Researcher: The target is a YdhG-like domain-containing protein from Rhodobacterales.

Target sequence: MDEVAEFLAKVEPPRRHAEASELDALFRKVTGWQPRFYKGGMLGYGRYDYTYASGRSGSTFATGFAPRKAKLSIYIMPGYANFDPILARLGKHSKGKSCLYLNKLADADTDVLAELVRAGLKDLNGHWPVQPT

Starting minibinder: GVSEEQKENFFDHMFDILMMVQQGASKSELRSSLKSFLRDNDLEDYLDADEIIDDVMKAKKKGLPDAGLEQMLDFILALEKKFFKNQ

Computed backbone of the complex, before any changes:
């Protein structure tokens, strides 16, 4: 059993496990990429390489999620520049800077969530090339 | 004590803090964000925002956000260990 499958198998309770499985399927369908497991309980899809004026560079996942006990965390990189029209149609949520939070998957319209993930990847690709996982 | 939910919320907020650093946020903006988070999550009695931001600024000086996701995640996990050690 690979690392992603092992992680998903351990997600509890059964509702959260089902939600994580549904989110993985949604992200695979929207991105066309496989996930990787990241420390801190995250599944990441795709990657981008960034370089700052200092000459230093780094790499991170392009999008992803974490099935937390209290909420589902959705990562839309690098931040939420002007996604308000999409978020207004999403359903009940809260957000930080790069994180979208859902209390449960049923609170969100999954077609709108897929639209948000696609919009985030398009925006990110305008800053740095987005590549498969 | 500090619940598992509070620890999970802290992780995600620190991830946001590091993304704010990557995007050029000032120390004042980072402190304000963290102080609001601690208040909203009932963590003010357990965690000192100024101490945490000092660690973030040290990591920024060493180039942490530019070092990549693995190093950012290691940093967040180290913060959790440091600040929740007795919780």

Modeller: Every structure and outcome here is computed, so the verdicts reflect predictions rather than measured affinities.

Researcher: Round 1 is L69→P in binder helix 4. The leucine rests against target Y38, T60 and F61, and its backbone hydrogen-bonds to that of S59. Does the variant retain less affinity than the running best, our starting design?

Modeller: Yes, it is predicted to retain less. Proline touches target Y38, S59 and T60 but loses F61 and the backbone bond. Its short ring and lack of an amide hydrogen probably suit this site poorly.

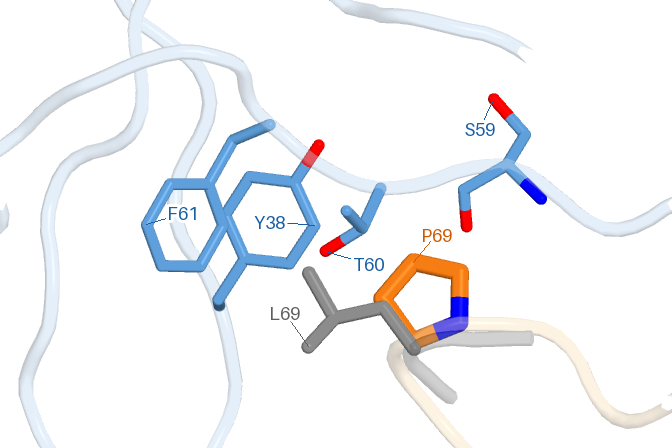
Binder L69→P beside target Y38, S59, T60 and F61, with the old side chain gray, the new one orange and target residues blue. Dashes in these pictures mark polar contacts in a single prediction; some don't hold up in repeat predictions, and the text doesn't count them.

Researcher: In binder helix 1, D12 forms a salt bridge with target R68, hydrogen-bonds to S73 and Y75, and touches Y101. Can the D12→W variant out-bind the running best?

Modeller: No, it falls far short in the prediction, with no reliable pose. A bulky, uncharged ring presumably cannot replace a small carboxylate among those polar partners.

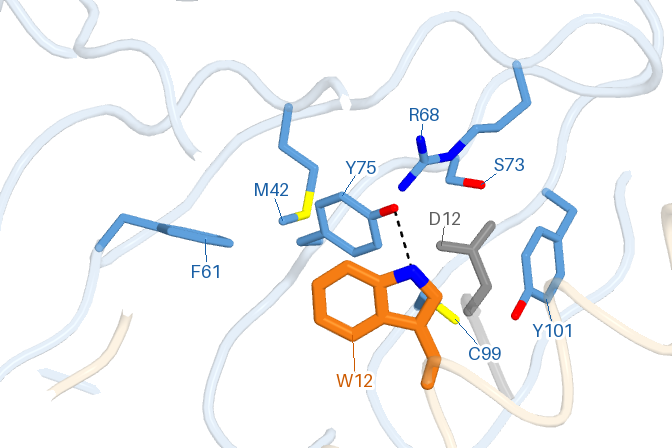
Binder D12→W near target R68, S73, Y75 and Y101.

Researcher: L77, in binder helix 4, lies against target K39. Tell me whether L77→N affects binding.

Modeller: It seems to: predicted binding weakens. Asparagine only grazes K39. Lysine has a long hydrocarbon stem, which leucine probably covers better than a small polar group can.

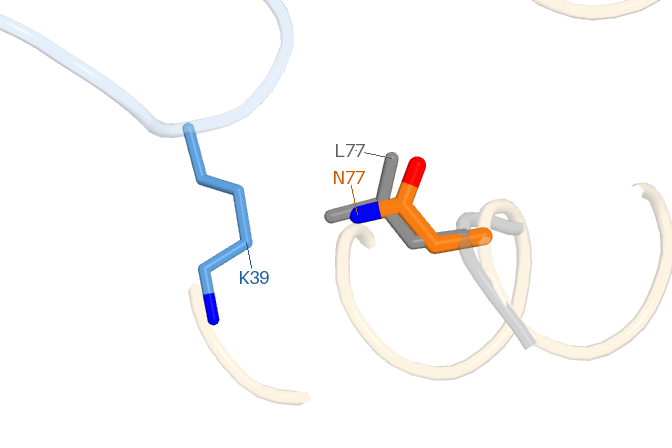
Binder L77→N beside target K39.

Researcher: E8, in binder helix 1, leans on target R68 and hydrogen-bonds to the backbone of target K69. Does the E8→R variant retain less affinity?

Modeller: Yes, far less is predicted, and its placement is uncertain. Putting a positive charge beside an arginine and a lysine is a likely cause.

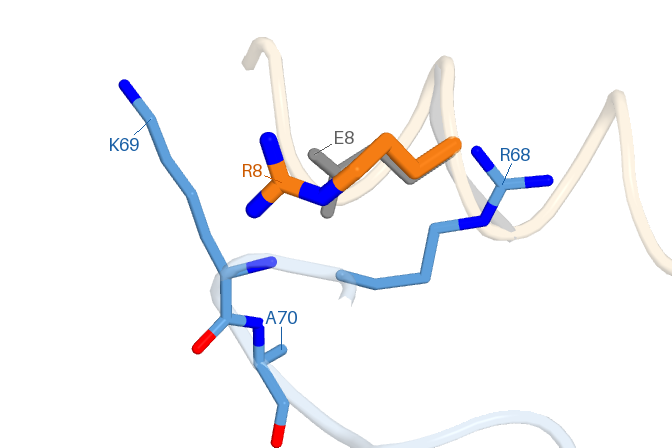
Binder E8→R, laid onto the earlier pose, near target R68, K69 and A70.

Researcher: Round 5 is L69→R, replacing the binder leucine that sits on target Y38, T60 and F61. Can it out-bind the running best?

Modeller: No, it is predicted to fall far short, and no convincing complex emerges. Burying a charge against this largely aromatic patch is probably costly.

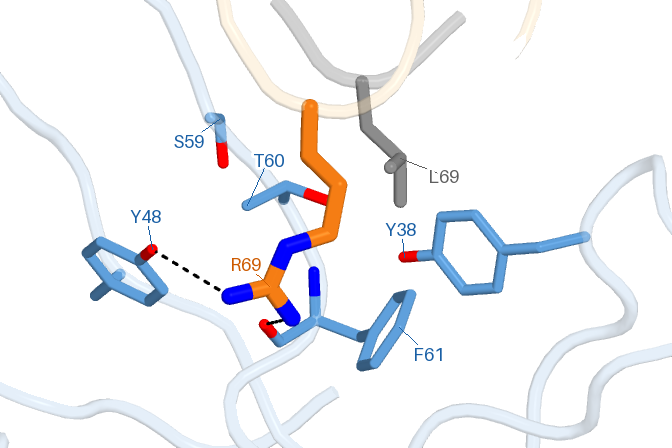
Binder L69→R near target Y38, S59, T60 and F61.

Researcher: Tell me whether E8→Y, at the binder glutamate beside target R68 and the K69 backbone, affects binding.

Modeller: It seems to: predicted binding weakens sharply, again without a dependable pose. Tyrosine adds no positive charge, so repulsion cannot explain both substitutions here. The glutamate's own charge and hydrogen bond probably matter.

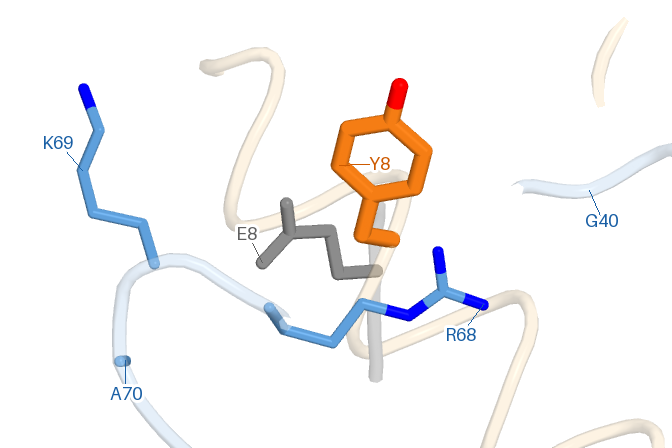
Binder E8→Y near target R68, K69 and A70.

Researcher: Q22, in binder helix 1, touches target Y52. Does the Q22→E variant retain less affinity?

Modeller: Yes, the prediction is that it does. Glutamate keeps Y52 and gains a salt bridge to target R56. However, binder M19 loses target M77, and the backbone bonds from binder P65 and L69 to target Y50 and S59 disappear. Those losses may outweigh the new charge pair.

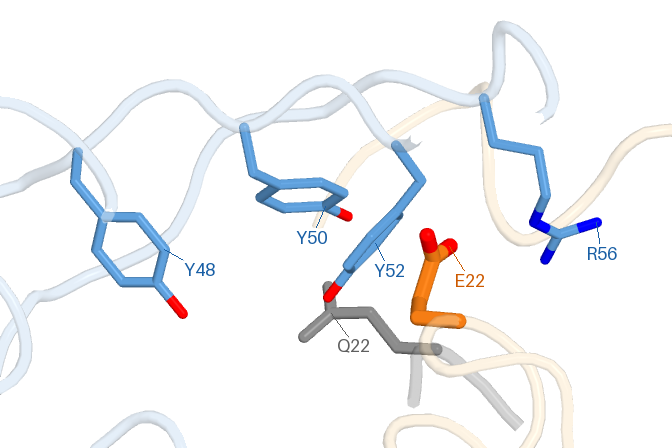
Binder Q22→E near target Y48, Y50, Y52 and R56.

Researcher: Round 8 is D12→Q, at the binder aspartate that bonds to target R68, S73 and Y75. Can it out-bind the running best?

Modeller: No, its predicted binding is much weaker, with no trustworthy pose. Glutamine is far smaller than tryptophan and still polar, which suggests that this site wants the negative charge, the short reach, or both.

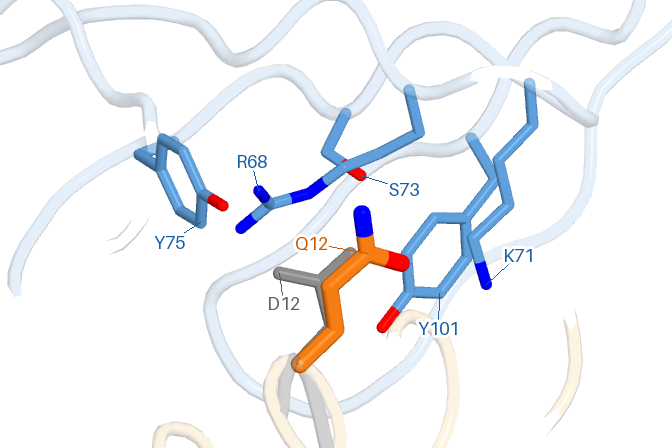
Binder D12→Q, laid onto the earlier pose, near target R68, S73, Y75 and Y101.

Researcher: Tell me whether L69→I affects binding. Binder L69 still has target Y38, T60, F61 and the S59 backbone as partners.

Modeller: It seems to: predicted binding improves, and this variant becomes the running best. Isoleucine keeps all those partners. Elsewhere, binder E70 gains a salt bridge to target R36, while binder Q22 leaves target Y52. Branching closer to the backbone may seat helix 4 a little differently while preserving its hydrophobic fit.

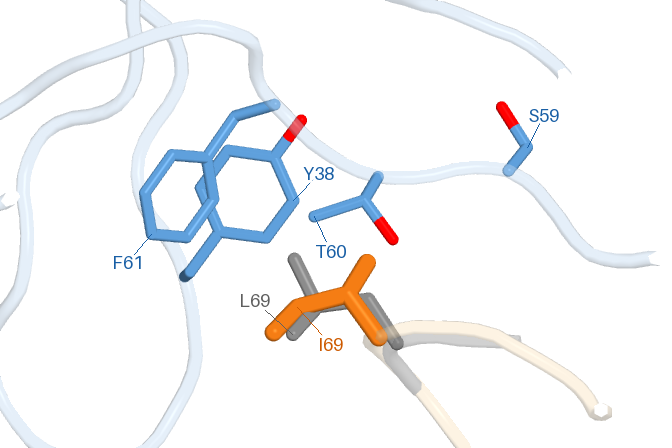
Binder L69→I beside target Y38, S59, T60 and F61.

Researcher: In that design, Q23 of binder helix 1 hydrogen-bonds to target K97. Does the Q23→K variant retain less affinity?

Modeller: No, it is predicted to retain about the same. Lysine gives up that bond and rests on target P78, apparently an even trade. The running best keeps Q23.

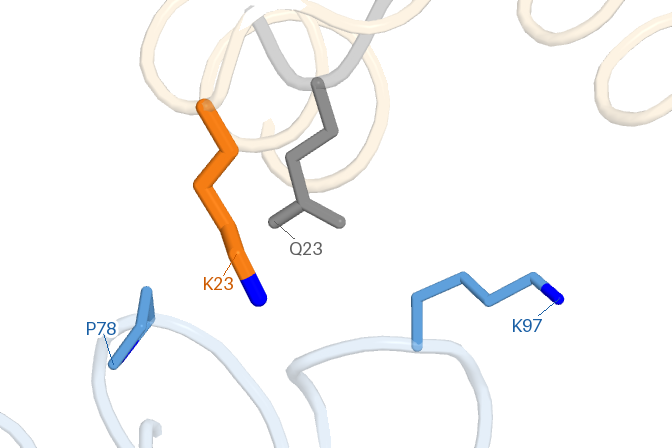
Binder Q23→K near target P78 and K97.

Researcher: Round 11 puts D12→Q into the I69 design, where binder D12 still engages target R68, S73, Y75 and Y101. Can it out-bind the running best?

Modeller: No, the prediction leaves it far behind. This time there is a pose to read: glutamine keeps the hydrogen bonds to target S73 and Y75 and the contact with Y101, and binder Q22 even gains a bond to target Y52. The R68 salt bridge is missing, which points to charge as a key part of aspartate's role.

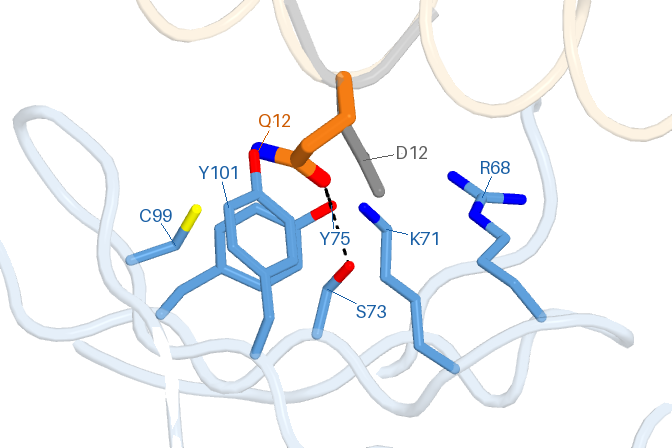
Binder D12→Q near target R68, S73, Y75 and Y101.

Researcher: E70, in binder helix 4, pairs with target R36. Tell me whether E70→L affects binding.

Modeller: It seems to: predicted binding drops steeply, and the pose becomes unreliable. Leucine cannot make that salt bridge. The starting design docks without the bridge, though, so its loss may not be the whole explanation.

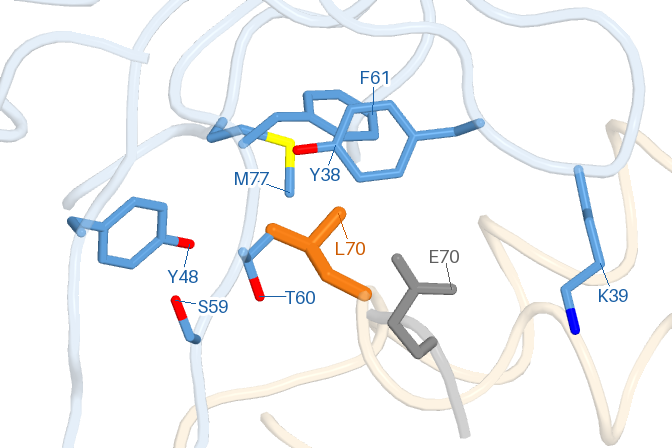
Binder E70→L, laid onto the earlier pose, with target Y38, K39, T60 and F61.

Researcher: Round 13 combines E5→D and P65→M. E5, in binder helix 1, touches target A70, and P65, in a binder loop, hydrogen-bonds through its backbone to target Y50. Does the variant retain less affinity?

Modeller: No, it is predicted to hold more, and both substitutions carry forward. Binder D5 still touches target A70. M65 keeps the Y50 bond and adds contact with target Y52, while binder D66 gains a salt bridge to target R56. A flexible methionine against an aromatic ring is plausibly helpful, but neither substitution is tested alone, so neither can take the credit.

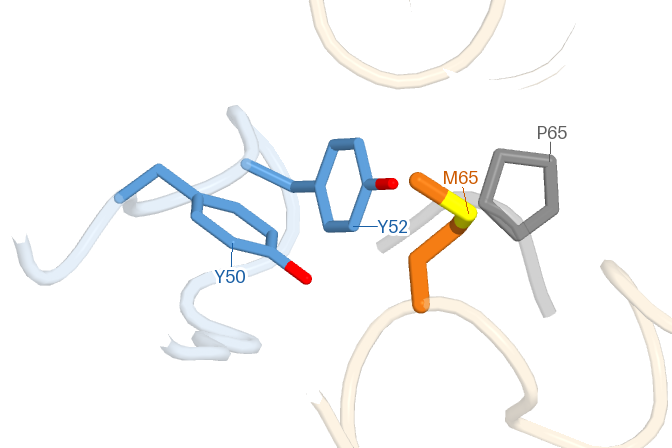
Binder P65→M beside target Y50 and Y52.

Researcher: D66, in the same binder loop, lies against target R56 and makes that salt bridge. Can the D66→E variant out-bind the running best?

Modeller: Yes, it is predicted to, and it takes over as the running best. Glutamate lies along target Y52, R56 and S57, and binder Q23 gains a hydrogen bond to the backbone of target P78. The salt bridge is gone, so the benefit may come from the longer side chain covering more surface.

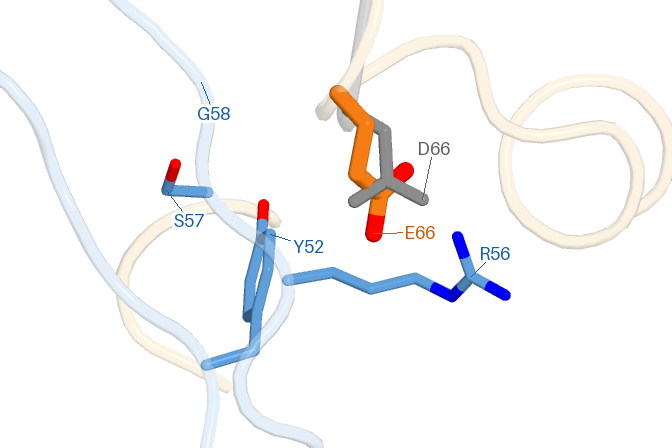
Binder D66→E beside target Y52, R56, S57 and G58.

Researcher: In binder helix 1, N9 hydrogen-bonds to target K71, and D16 to the backbone of target K97, S98 and C99. Tell me whether N9→L together with D16→E affects binding.

Modeller: It doesn't appear to in the prediction, so neither is kept. Leucine rests on K71 instead of bonding to it. Glutamate keeps the K97 backbone bond and reaches target Y101, while binder D12 loses target C99 and binder Q23 loses its K97 bond. Gains and losses seem to balance.

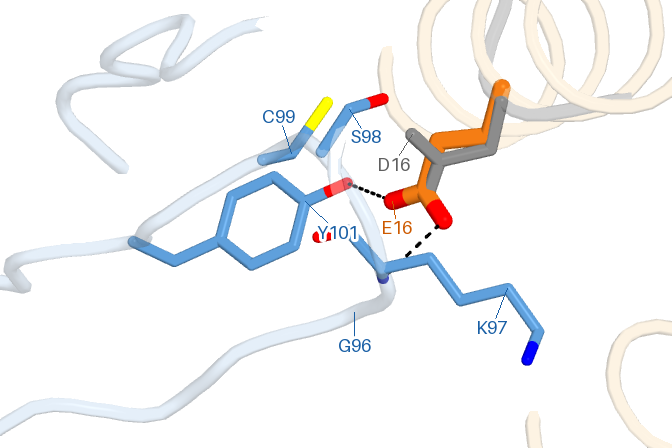
Binder D16→E near target G96, K97, S98, C99 and Y101.

Researcher: Round 16 pairs I69→L with L73→M in binder helix 4. I69 contacts target Y38, T60, F61 and the S59 backbone, and L73 contacts target Y38, K39 and M42. Does the variant retain less affinity?

Modeller: Yes, less is predicted. Binder L69 keeps the packing but lacks the S59 bond, and M73 loses Y38. Undoing round 9 could account for the decline, so methionine's share is unclear.

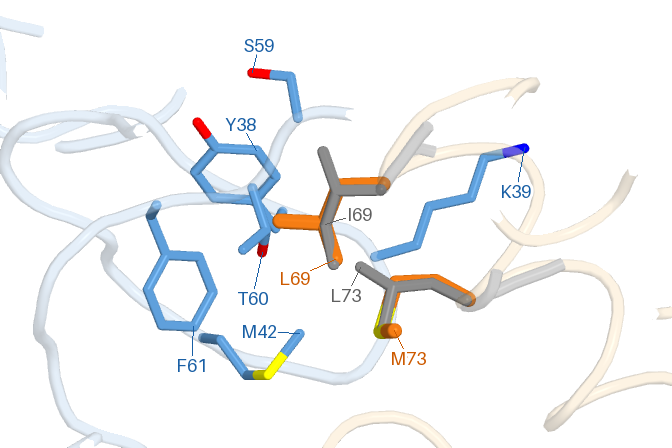
Binder I69→L and L73→M near target Y38, K39, M42, S59, T60 and F61.

Researcher: In binder helix 1, E4 only brushes target K69, while F15 nestles against target F61, Y75 and M77. Can a variant with E4→Q and F15→E out-bind the running best?

Modeller: No, it is predicted to fall far short, with no credible pose. Replacing an aromatic ring with a charge in that hydrophobic patch is the likelier cause, though the two substitutions are not separated.

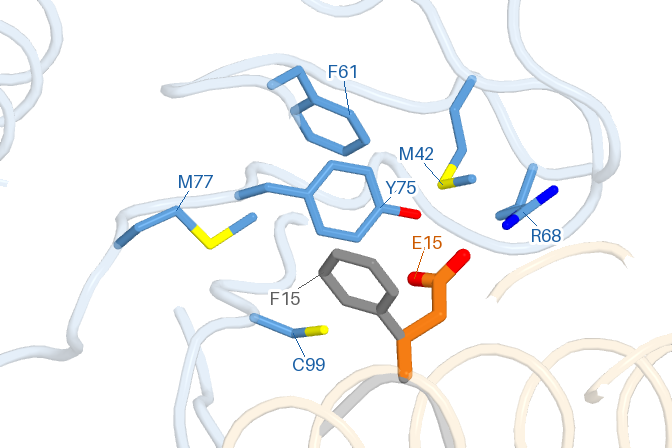
Binder F15→E, laid onto the earlier pose, near target F61, Y75 and M77.

Researcher: Tell me whether D16→E alone affects binding. Binder D16 holds the backbone of the target's K97 to C99 stretch.

Modeller: It doesn't appear to: predicted binding is about level, and D16 stays. Glutamate bonds to the backbone of target K97 and C99 and to Y101, so either acid seems to serve. Set beside round 15, this suggests that N9→L is also roughly neutral.

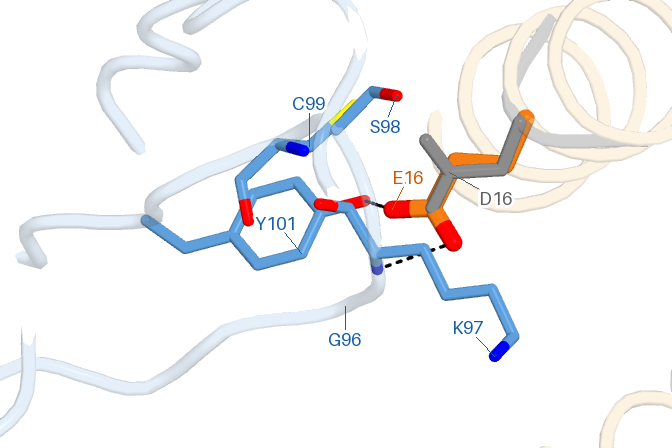
Binder D16→E alone, near target G96, K97, S98, C99 and Y101.

Researcher: Round 19 combines E4→D and I69→M. Binder E4 skims target K69, and binder I69 sits on target Y38, T60 and F61 with its backbone bonded to S59. Does the variant retain less affinity?

Modeller: Yes, it is predicted to retain less, and neither substitution is kept. Binder D4 gains a salt bridge to target K69 and M69 keeps isoleucine's partners, while binder Q22 loses target W128. The contacts don't clearly explain the decline or show which substitution causes it.

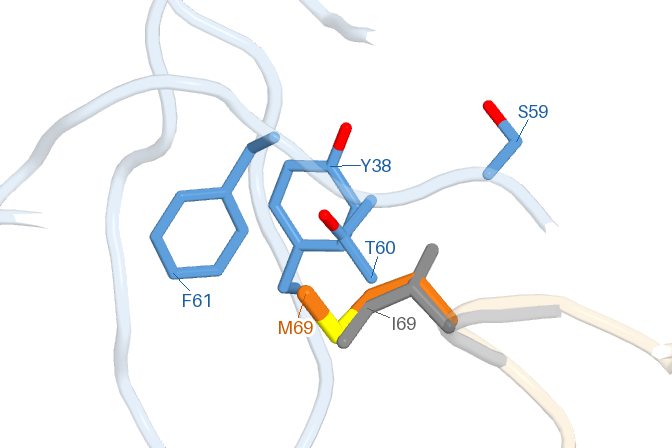
Binder I69→M beside target Y38, S59, T60 and F61.

Researcher: Which design is best overall?

Modeller: The one from round 14, carrying E5→D, P65→M, D66→E and L69→I. Its predicted binding is far better than the starting design's, and its modelled interface is confident.

Final sequence: GVSEDQKENFFDHMFDILMMVQQGASKSELRSSLKSFLRDNDLEDYLDADEIIDDVMKAKKKGLMEAGIEQMLDFILALEKKFFKNQ

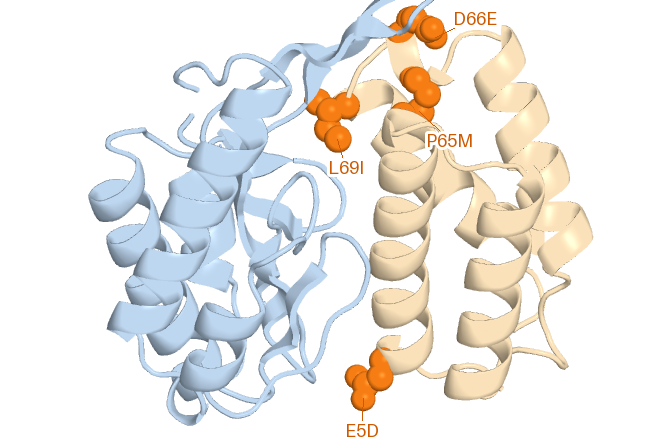
The final complex, with the target pale blue, the binder pale orange and the side chains that differ from the start as orange spheres.

Researcher: What does this target want from a binder?

Modeller: The predictions favor acids facing its basic residues: binder D12 at target R68, S73 and Y75, binder E8 at target R68 and K69, and binder E70 at target R36. Either acid suits binder position 16, against the backbone around target K97.

They also favor hydrophobic side chains on its nonpolar surfaces. Isoleucine does best at binder position 69, against target Y38, T60 and F61, and leucine at 77 covers target K39. Binder F15 and L73 look worth keeping, and M65 and E66 lie well against target Y52, although only E66 among these four is tested alone. Binder positions 9 and 23 appear more forgiving.

The predictions disfavor removing the charge at binder 8, 12 or 70, placing proline or arginine at 69, asparagine at 77 or glutamate at 22, and probably burying a charge at 15. An extra salt bridge is no guarantee of better predicted binding, especially when packing or backbone bonds are lost along the way.